# Side-chain swaps in a nanobody designed against ubiquitin-related modifier 1 homolog

The target is ubiquitin-related modifier 1 homolog: MGSKETPDLKIILEFGAGAELLFGNIKKRQLSLNGAQKWTIAELLKWMHANILTERAELFIQGDTVRPGILVLINDTDWELLGELEYELQPNDNVLFISTLHGG

The starting nanobody, numbered sequentially rather than by an antibody scheme, is: QVKLEESGGGLVQAGRSLRLSCAASEHLSSLFLMGWFRQAPGKERESVAVIRSKDGPTSYADSVKGRFTISRDNAKKTLYLQMNSLKPEDTAVYYCAAIEEGDDYTISWGQGTQVTVSS

Predicted structure:
């Protein structure tokens, strides 16, 4: 009987400026991801596409990344400074998606 | 809602420089994030440069790194984009945007200023 625990990787997803419409109008949710694997933003996007993106995927995902009008901030820092798709998620990371496609 | 007004656009020869200004109706430190975006004919609006208002980390699109610099003057409530070594590919309407902190992350947009770079 093993006492070994692989704790889930807990992160916070936030959505702003209408991005939440693509995710059931939930502006903020905590995710518990399988802690036995490494999670990059690229892997998170695939998971979100498969598990919580409810409609109009083309307004959020383009290829293997976010659509160009989506800002991505990790702990209030633009993901461009942190490696974008290659950034490895850490416990309690806050990942914010802001859609600039609204009104444009 | 913060109001934003861009200025400084125009027609310029390739290799030259322009400086865009964006006057805000509120102190810049009260905003979560500000940035410059651009939209070329037939293309989607894209991020050009972003600055986080508190303590000012900046980021840039790959296509403008080393040529463009985002900056601000808090006393004048003004955001700037210094555009050096302009290329015809930089031709677009440039928009200032501000994101207010809050549950909704509301985005305010300026009306845009045209930049045309001739070869």

All structures and binding effects described here are computed predictions, and none has been measured.

## The CDR2 and CDR3 contacts

The first mutant carries Val50→Leu in the binder's CDR2, where valine only grazes target Asp78. Compared with the starting design, this swap is predicted to enhance affinity greatly. Leucine stays near target Asp78 and also reaches target Leu71. The longer side chain probably fills a gap beside a hydrophobic residue, although such light contacts only partly explain the gain. Leu50 is carried forward.

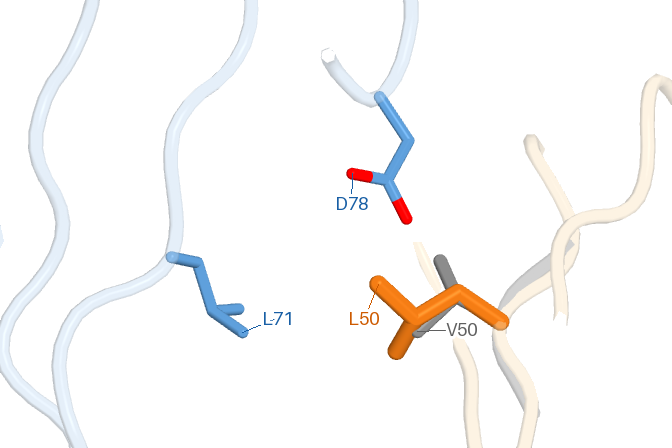
Val50→Leu is shown near target Leu71 and Asp78, with the old side chain gray, the new one orange and target residues blue. In every panel, a dashed line is a polar contact in that particular model; the text goes by what most predictions agree on, which may be fewer bonds.

Ser59→Gly + Tyr105→Phe removes two hydroxyl groups. In CDR2, Ser59 hydrogen-bonds to target Asp78 and lies against Asp78, Glu80 and Leu81. In CDR3, Tyr105 hydrogen-bonds to target Glu14 and covers Gly16, Leu96 and Ile98. Given both swaps, binding is expected to be much diminished. Both hydrogen bonds disappear, as does a backbone bond between binder Asp104 and target Ala17, and packing thins at both positions. Either swap could be responsible.

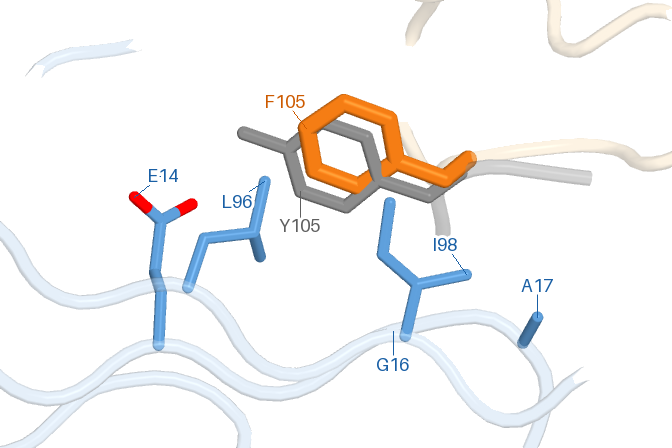
Tyr105→Phe is shown with target Glu14, Gly16, Ala17, Leu96 and Ile98.

Here Tyr105→Gln is examined alone, replacing the ring that covers target Gly16, Leu96 and Ile98. Predicted binding falls sharply. Gln105 forms a backbone hydrogen bond with target Ala17 while binder Asp104 loses its own, and of the tyrosine's target partners only Leu96 remains. A flexible amide seems a poor substitute for a broad ring on this largely nonpolar patch.

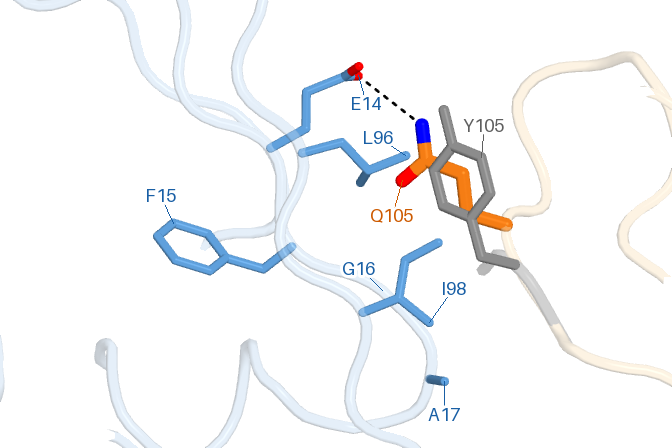
Tyr105→Gln is shown with target Glu14 through Ala17, Leu96 and Ile98.

Leu28→Ile + Glu101→Arg changes a CDR1 residue and a CDR3 residue, neither in steady contact with the target. Compared with the best design so far, the pair is predicted to enhance affinity. Ile28 still makes no lasting contact, whereas Arg101 forms a salt bridge with target Asp76. Binder Leu33 and Arg52 gain contacts with target Leu73 and Thr77, respectively, while binder Asp104 and Trp109 lose theirs with target Ala17 and Gly103. Charge reversal near an acidic residue is a plausible cause, but neither swap is tested alone. Both are kept.

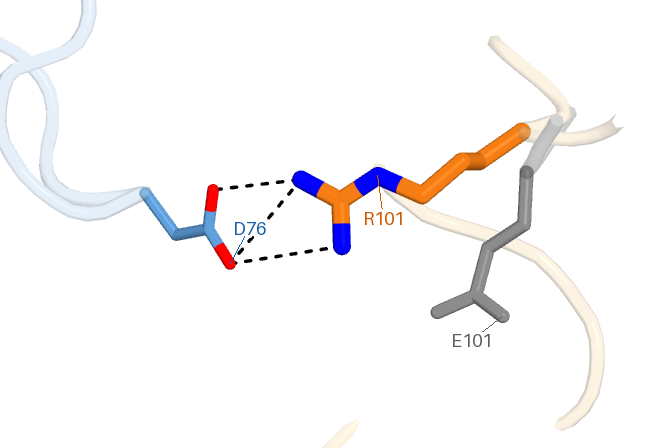
Glu101→Arg is shown with target Asp76.

## Packing around the target's strands

Ile107→Arg replaces a CDR3 side chain that rests on target Ala17 and Thr100. Given this swap, the model would expect greatly diminished binding. The mutant cannot be placed on the target with confidence, so no contacts explain the result. A long, charged side chain may be hard to accommodate at this site.

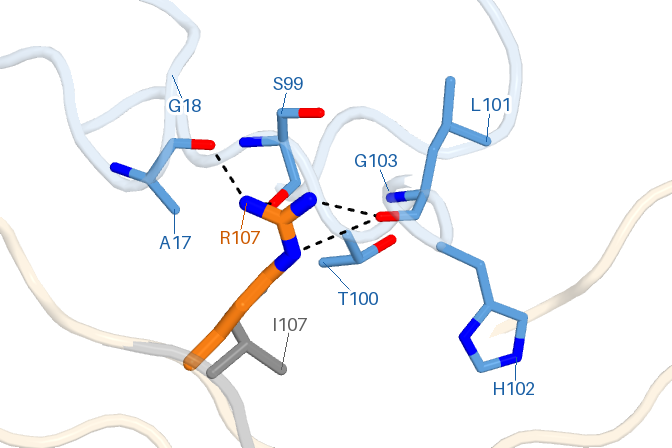
Ile107→Arg is shown with target Ala17, Gly18 and Ser99 through Gly103.

Ile107→Val is examined next, trimming one carbon from the side chain that meets target Ala17 and Thr100. Computed binding is essentially unaffected. Valine makes only glancing contacts with target Ala17, Ile98, Ser99 and Gly104, suggesting that looser packing is tolerated if the residue stays compact and nonpolar. The best design so far retains Ile107.

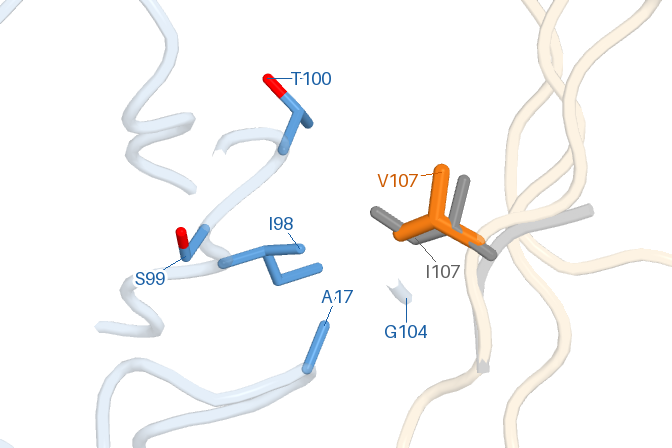
Ile107→Val is shown with target Ala17, Ile98, Ser99, Thr100 and Gly104.

Phe32→Met + Ile107→Val pairs that trim with a change in CDR1, where Phe32 lies against target Leu73, Asp76 and Leu96. Relative to the best design so far, this mutant is predicted to lose much affinity. Met32 only brushes those residues and target Ile98, Val107 again sits loosely, and binder Leu50 shifts from target Leu71 to Asp78. Because Val107 alone is neutral, the loss points to Met32, which probably cannot reproduce the ring's flat packing surface.

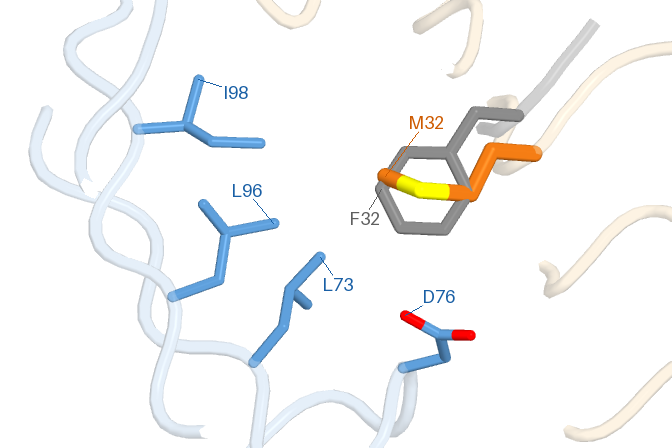
Phe32→Met is shown with target Leu73, Asp76, Leu96 and Ile98.

Leu50→Phe enlarges the binder residue that now sits against target Leu71. With this swap, binding is expected to be far weaker. Phenylalanine still meets Leu71, and binder Tyr105 gains a backbone hydrogen bond with target Ala17, so the contacts do not explain the drop. One reading is that valine is too short for this space and phenylalanine too bulky.

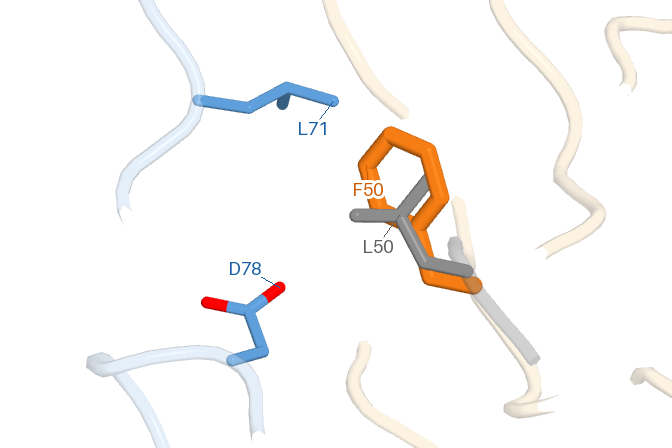
Leu50→Phe is shown with target Leu71 and Asp78.

Here Phe32→Asn + Arg101→Val is examined, replacing both the ring on target Leu73, Asp76 and Leu96 and the salt-bridge partner of Asp76. Modelled binding is greatly diminished. Neither new residue holds a steady contact, and binder Leu50, Ser59 and Tyr105 lose packing against target Leu71, Glu80 and Ile98, respectively, although Leu50 gains target Asp78. Lost packing and lost charge pairing may both contribute.

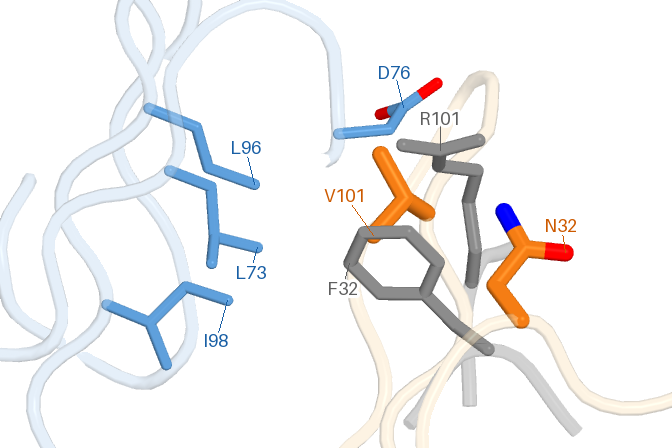
Phe32→Asn + Arg101→Val is shown with target Leu73, Asp76, Leu96 and Ile98.

Tyr105→Gly deletes the side chain lying over target Gly16, Leu96 and Ile98. Compared with the best design so far, it is predicted to reduce affinity severely. Glycine merely skims target Gly16 and Ala17, and a new salt bridge between binder Arg101 and target Glu14 does not compensate. As with glutamine, the missing ring is the likely cost, and glycine may also loosen CDR3.

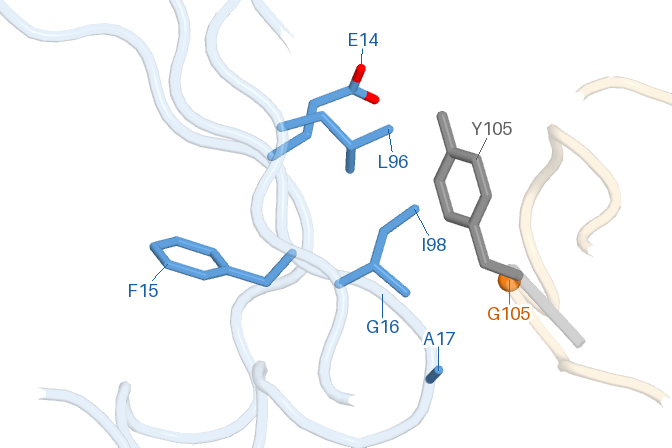
Tyr105→Gly is shown with target Glu14 through Ala17, Leu96 and Ile98.

Phe32→Val + Ile107→Thr shrinks the residue on target Leu73, Asp76 and Leu96 and puts a hydroxyl in the one on target Ala17 and Thr100. Given these swaps, the model would expect much poorer binding. No reliable arrangement of the complex emerges. Weakening two hydrophobic contacts at once could account for this, but their shares cannot be separated.

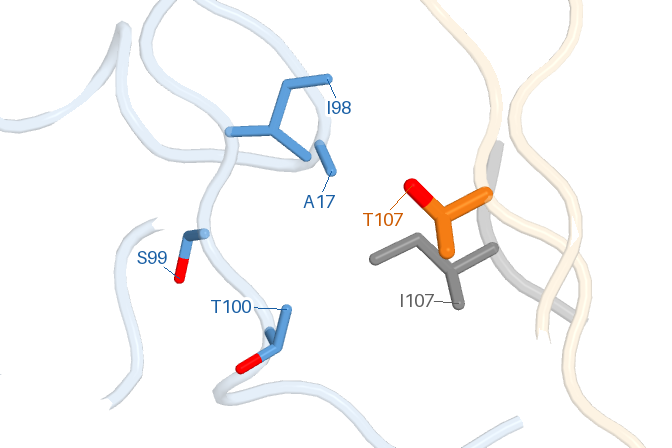
Ile107→Thr is shown with target Ala17, Ile98, Ser99 and Thr100.

## The acidic stretch and the interface rim

Ser59→Tyr is examined at the CDR2 position that hydrogen-bonds to target Asp78 and adjoins Glu80 and Leu81. Predicted binding drops steeply. Tyrosine leans on target Asp78 and Glu80 without the hydrogen bond. Binder Lys65 loses its salt bridge with target Glu80, and binder Leu33 and Leu50 lose their packing against target Leu73 and Leu71. The large ring may wedge this side of the interface apart.

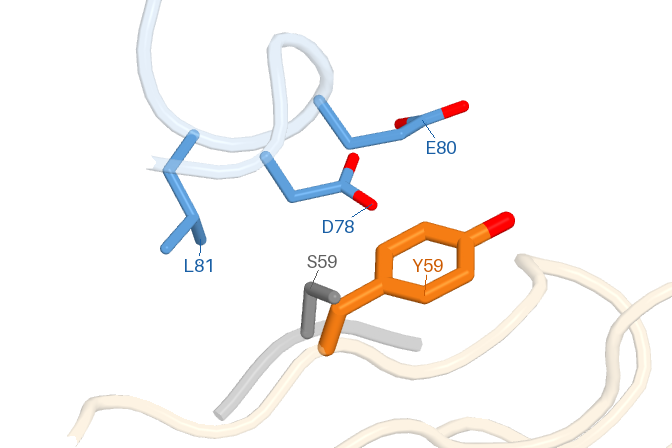
Ser59→Tyr is shown with target Asp78, Glu80 and Leu81.

Arg52→Thr + Ile99→Thr alters CDR2 and CDR3. Arg52 lies against target Asp76 and hydrogen-bonds to its backbone and to Thr77, while Ile99 contacts target Ile98. Against the best design so far, the pair is predicted to reduce affinity. Thr52 keeps only the backbone bond, and Thr99 has no stable partner. Binder Leu33 and Ser59 also lose some packing, although binder Asp104 regains its bond to target Ala17. Either swap might underlie the decline.

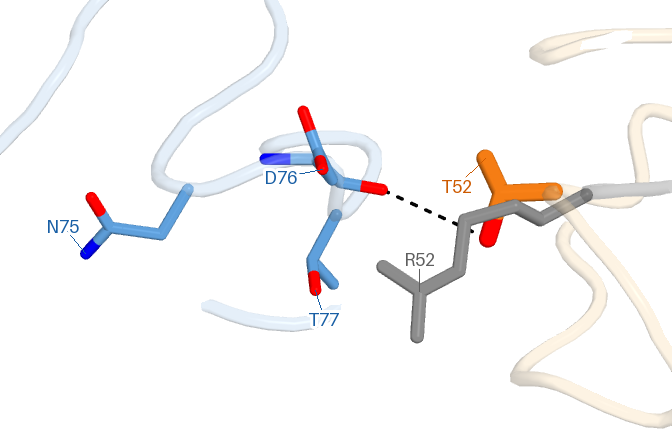
Arg52→Thr is shown with target Asn75, Asp76 and Thr77.

Arg52→Asn changes only the arginine that engages target Asp76 and Thr77. Given this swap, binding is expected to be about unaltered. Like threonine, asparagine keeps just the hydrogen bond to the Asp76 backbone. Arginine's charge and other contacts thus appear dispensable, which hints, without proving it, that Ile99→Thr drives the preceding loss. Arg52 stays in the design.

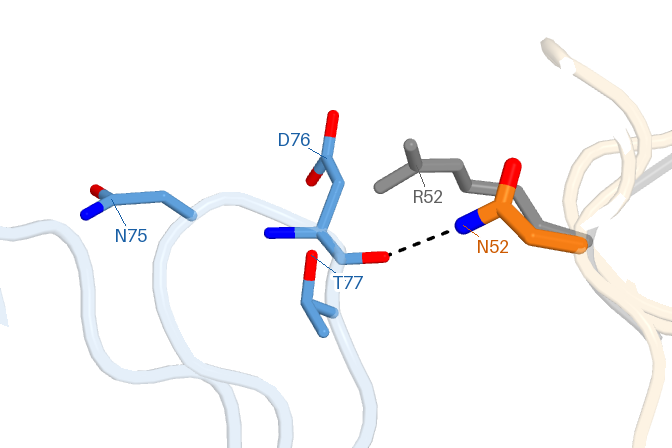
Arg52→Asn is shown with target Asn75, Asp76 and Thr77.

Here Ser59→Leu is examined, again removing the hydroxyl that bonds to target Asp78. Computed binding is strongly diminished. Leucine contacts target Asp78 and Leu81, and binder Pro57 and Asp104 gain contacts, but binder Leu33, Leu50 and Arg52 lose theirs with target Leu73, Leu71 and Thr77. Every replacement tried at position 59 forfeits the Asp78 hydrogen bond, so a small donor probably suits this site.

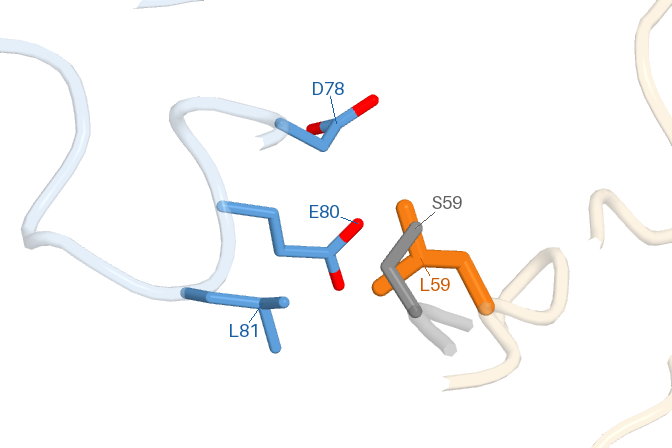
Ser59→Leu is shown with target Asp78, Glu80 and Leu81.

Thr58→Glu + Asp104→Glu changes a CDR2 residue that grazes target Leu81 and a CDR3 residue salt-bridged to target Lys27. Compared with the best design so far, the pair is predicted to roughly preserve affinity. Glu58 remains peripheral, and Glu104 keeps the salt bridge but approaches the like charge of target Glu20. Binder Tyr105 trades packing against target Ile98 for a backbone bond with Ala17, and binder Trp109 gains target Gly103. Gains and losses may cancel, and neither swap is adopted.

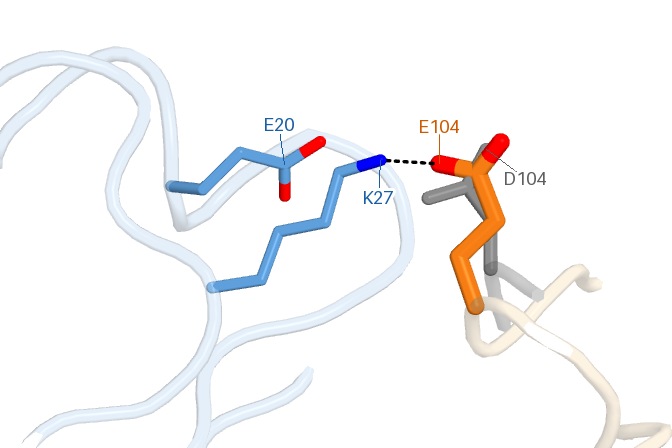
Asp104→Glu is shown with target Glu20 and Lys27.

Pro57→Leu replaces a CDR2 residue that scarcely reaches Leu81 in a target helix. Given this swap, the model would expect improved binding. Leu57 settles against target Leu81, while binder Ser59 loses its packing against target Glu80. The longer nonpolar side chain probably buries surface that proline leaves exposed. Leu57 is kept.

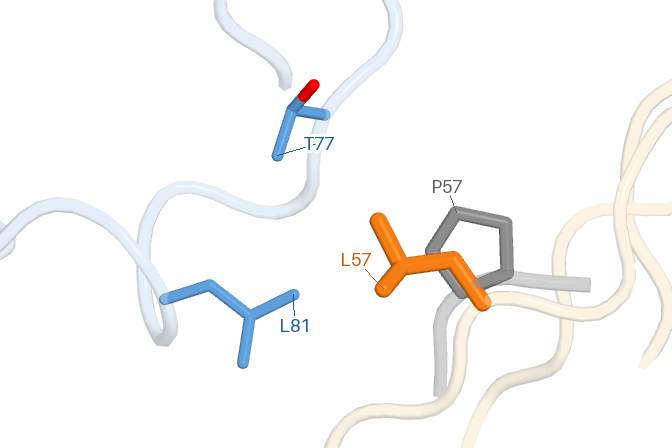
Pro57→Leu is shown with target Thr77 and Leu81.

## The interface as a whole

The best design overall carries Leu28→Ile + Val50→Leu + Pro57→Leu + Glu101→Arg. It is predicted to bind far better than the starting nanobody, and its interface is modelled with confidence.

Its sequence is: QVKLEESGGGLVQAGRSLRLSCAASEHISSLFLMGWFRQAPGKERESVALIRSKDGLTSYADSVKGRFTISRDNAKKTLYLQMNSLKPEDTAVYYCAAIERGDDYTISWGQGTQVTVSS

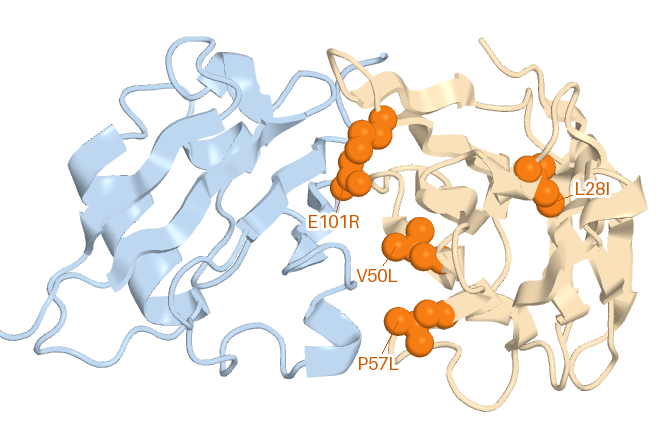
The whole final complex is shown with the target pale blue, the binder pale orange and the side chains that differ from the start as orange spheres.

The predictions favor a binder that covers the target's hydrophobic strand residues Leu71, Leu73, Leu96 and Ile98 with closely fitting side chains. On the binder, this means phenylalanine at 32, tyrosine at 105, leucine at 50, isoleucine or valine at 107, and probably a nonpolar residue at 99. Leucine at 57 extends the packing to target Leu81.

Around this patch, the predictions favor polar partners for the target's acids, namely binder Ser59 for target Asp78 and, less certainly, binder Arg101 for target Asp76. Binder position 52 accepts arginine or asparagine, both of which bond to the target backbone, and either acidic residue appears acceptable at 104, opposite target Lys27. The swaps to avoid are those that remove the rings at 32 or 105, add bulk at 59, enlarge Leu50 to phenylalanine, or put a long, charged side chain at 107.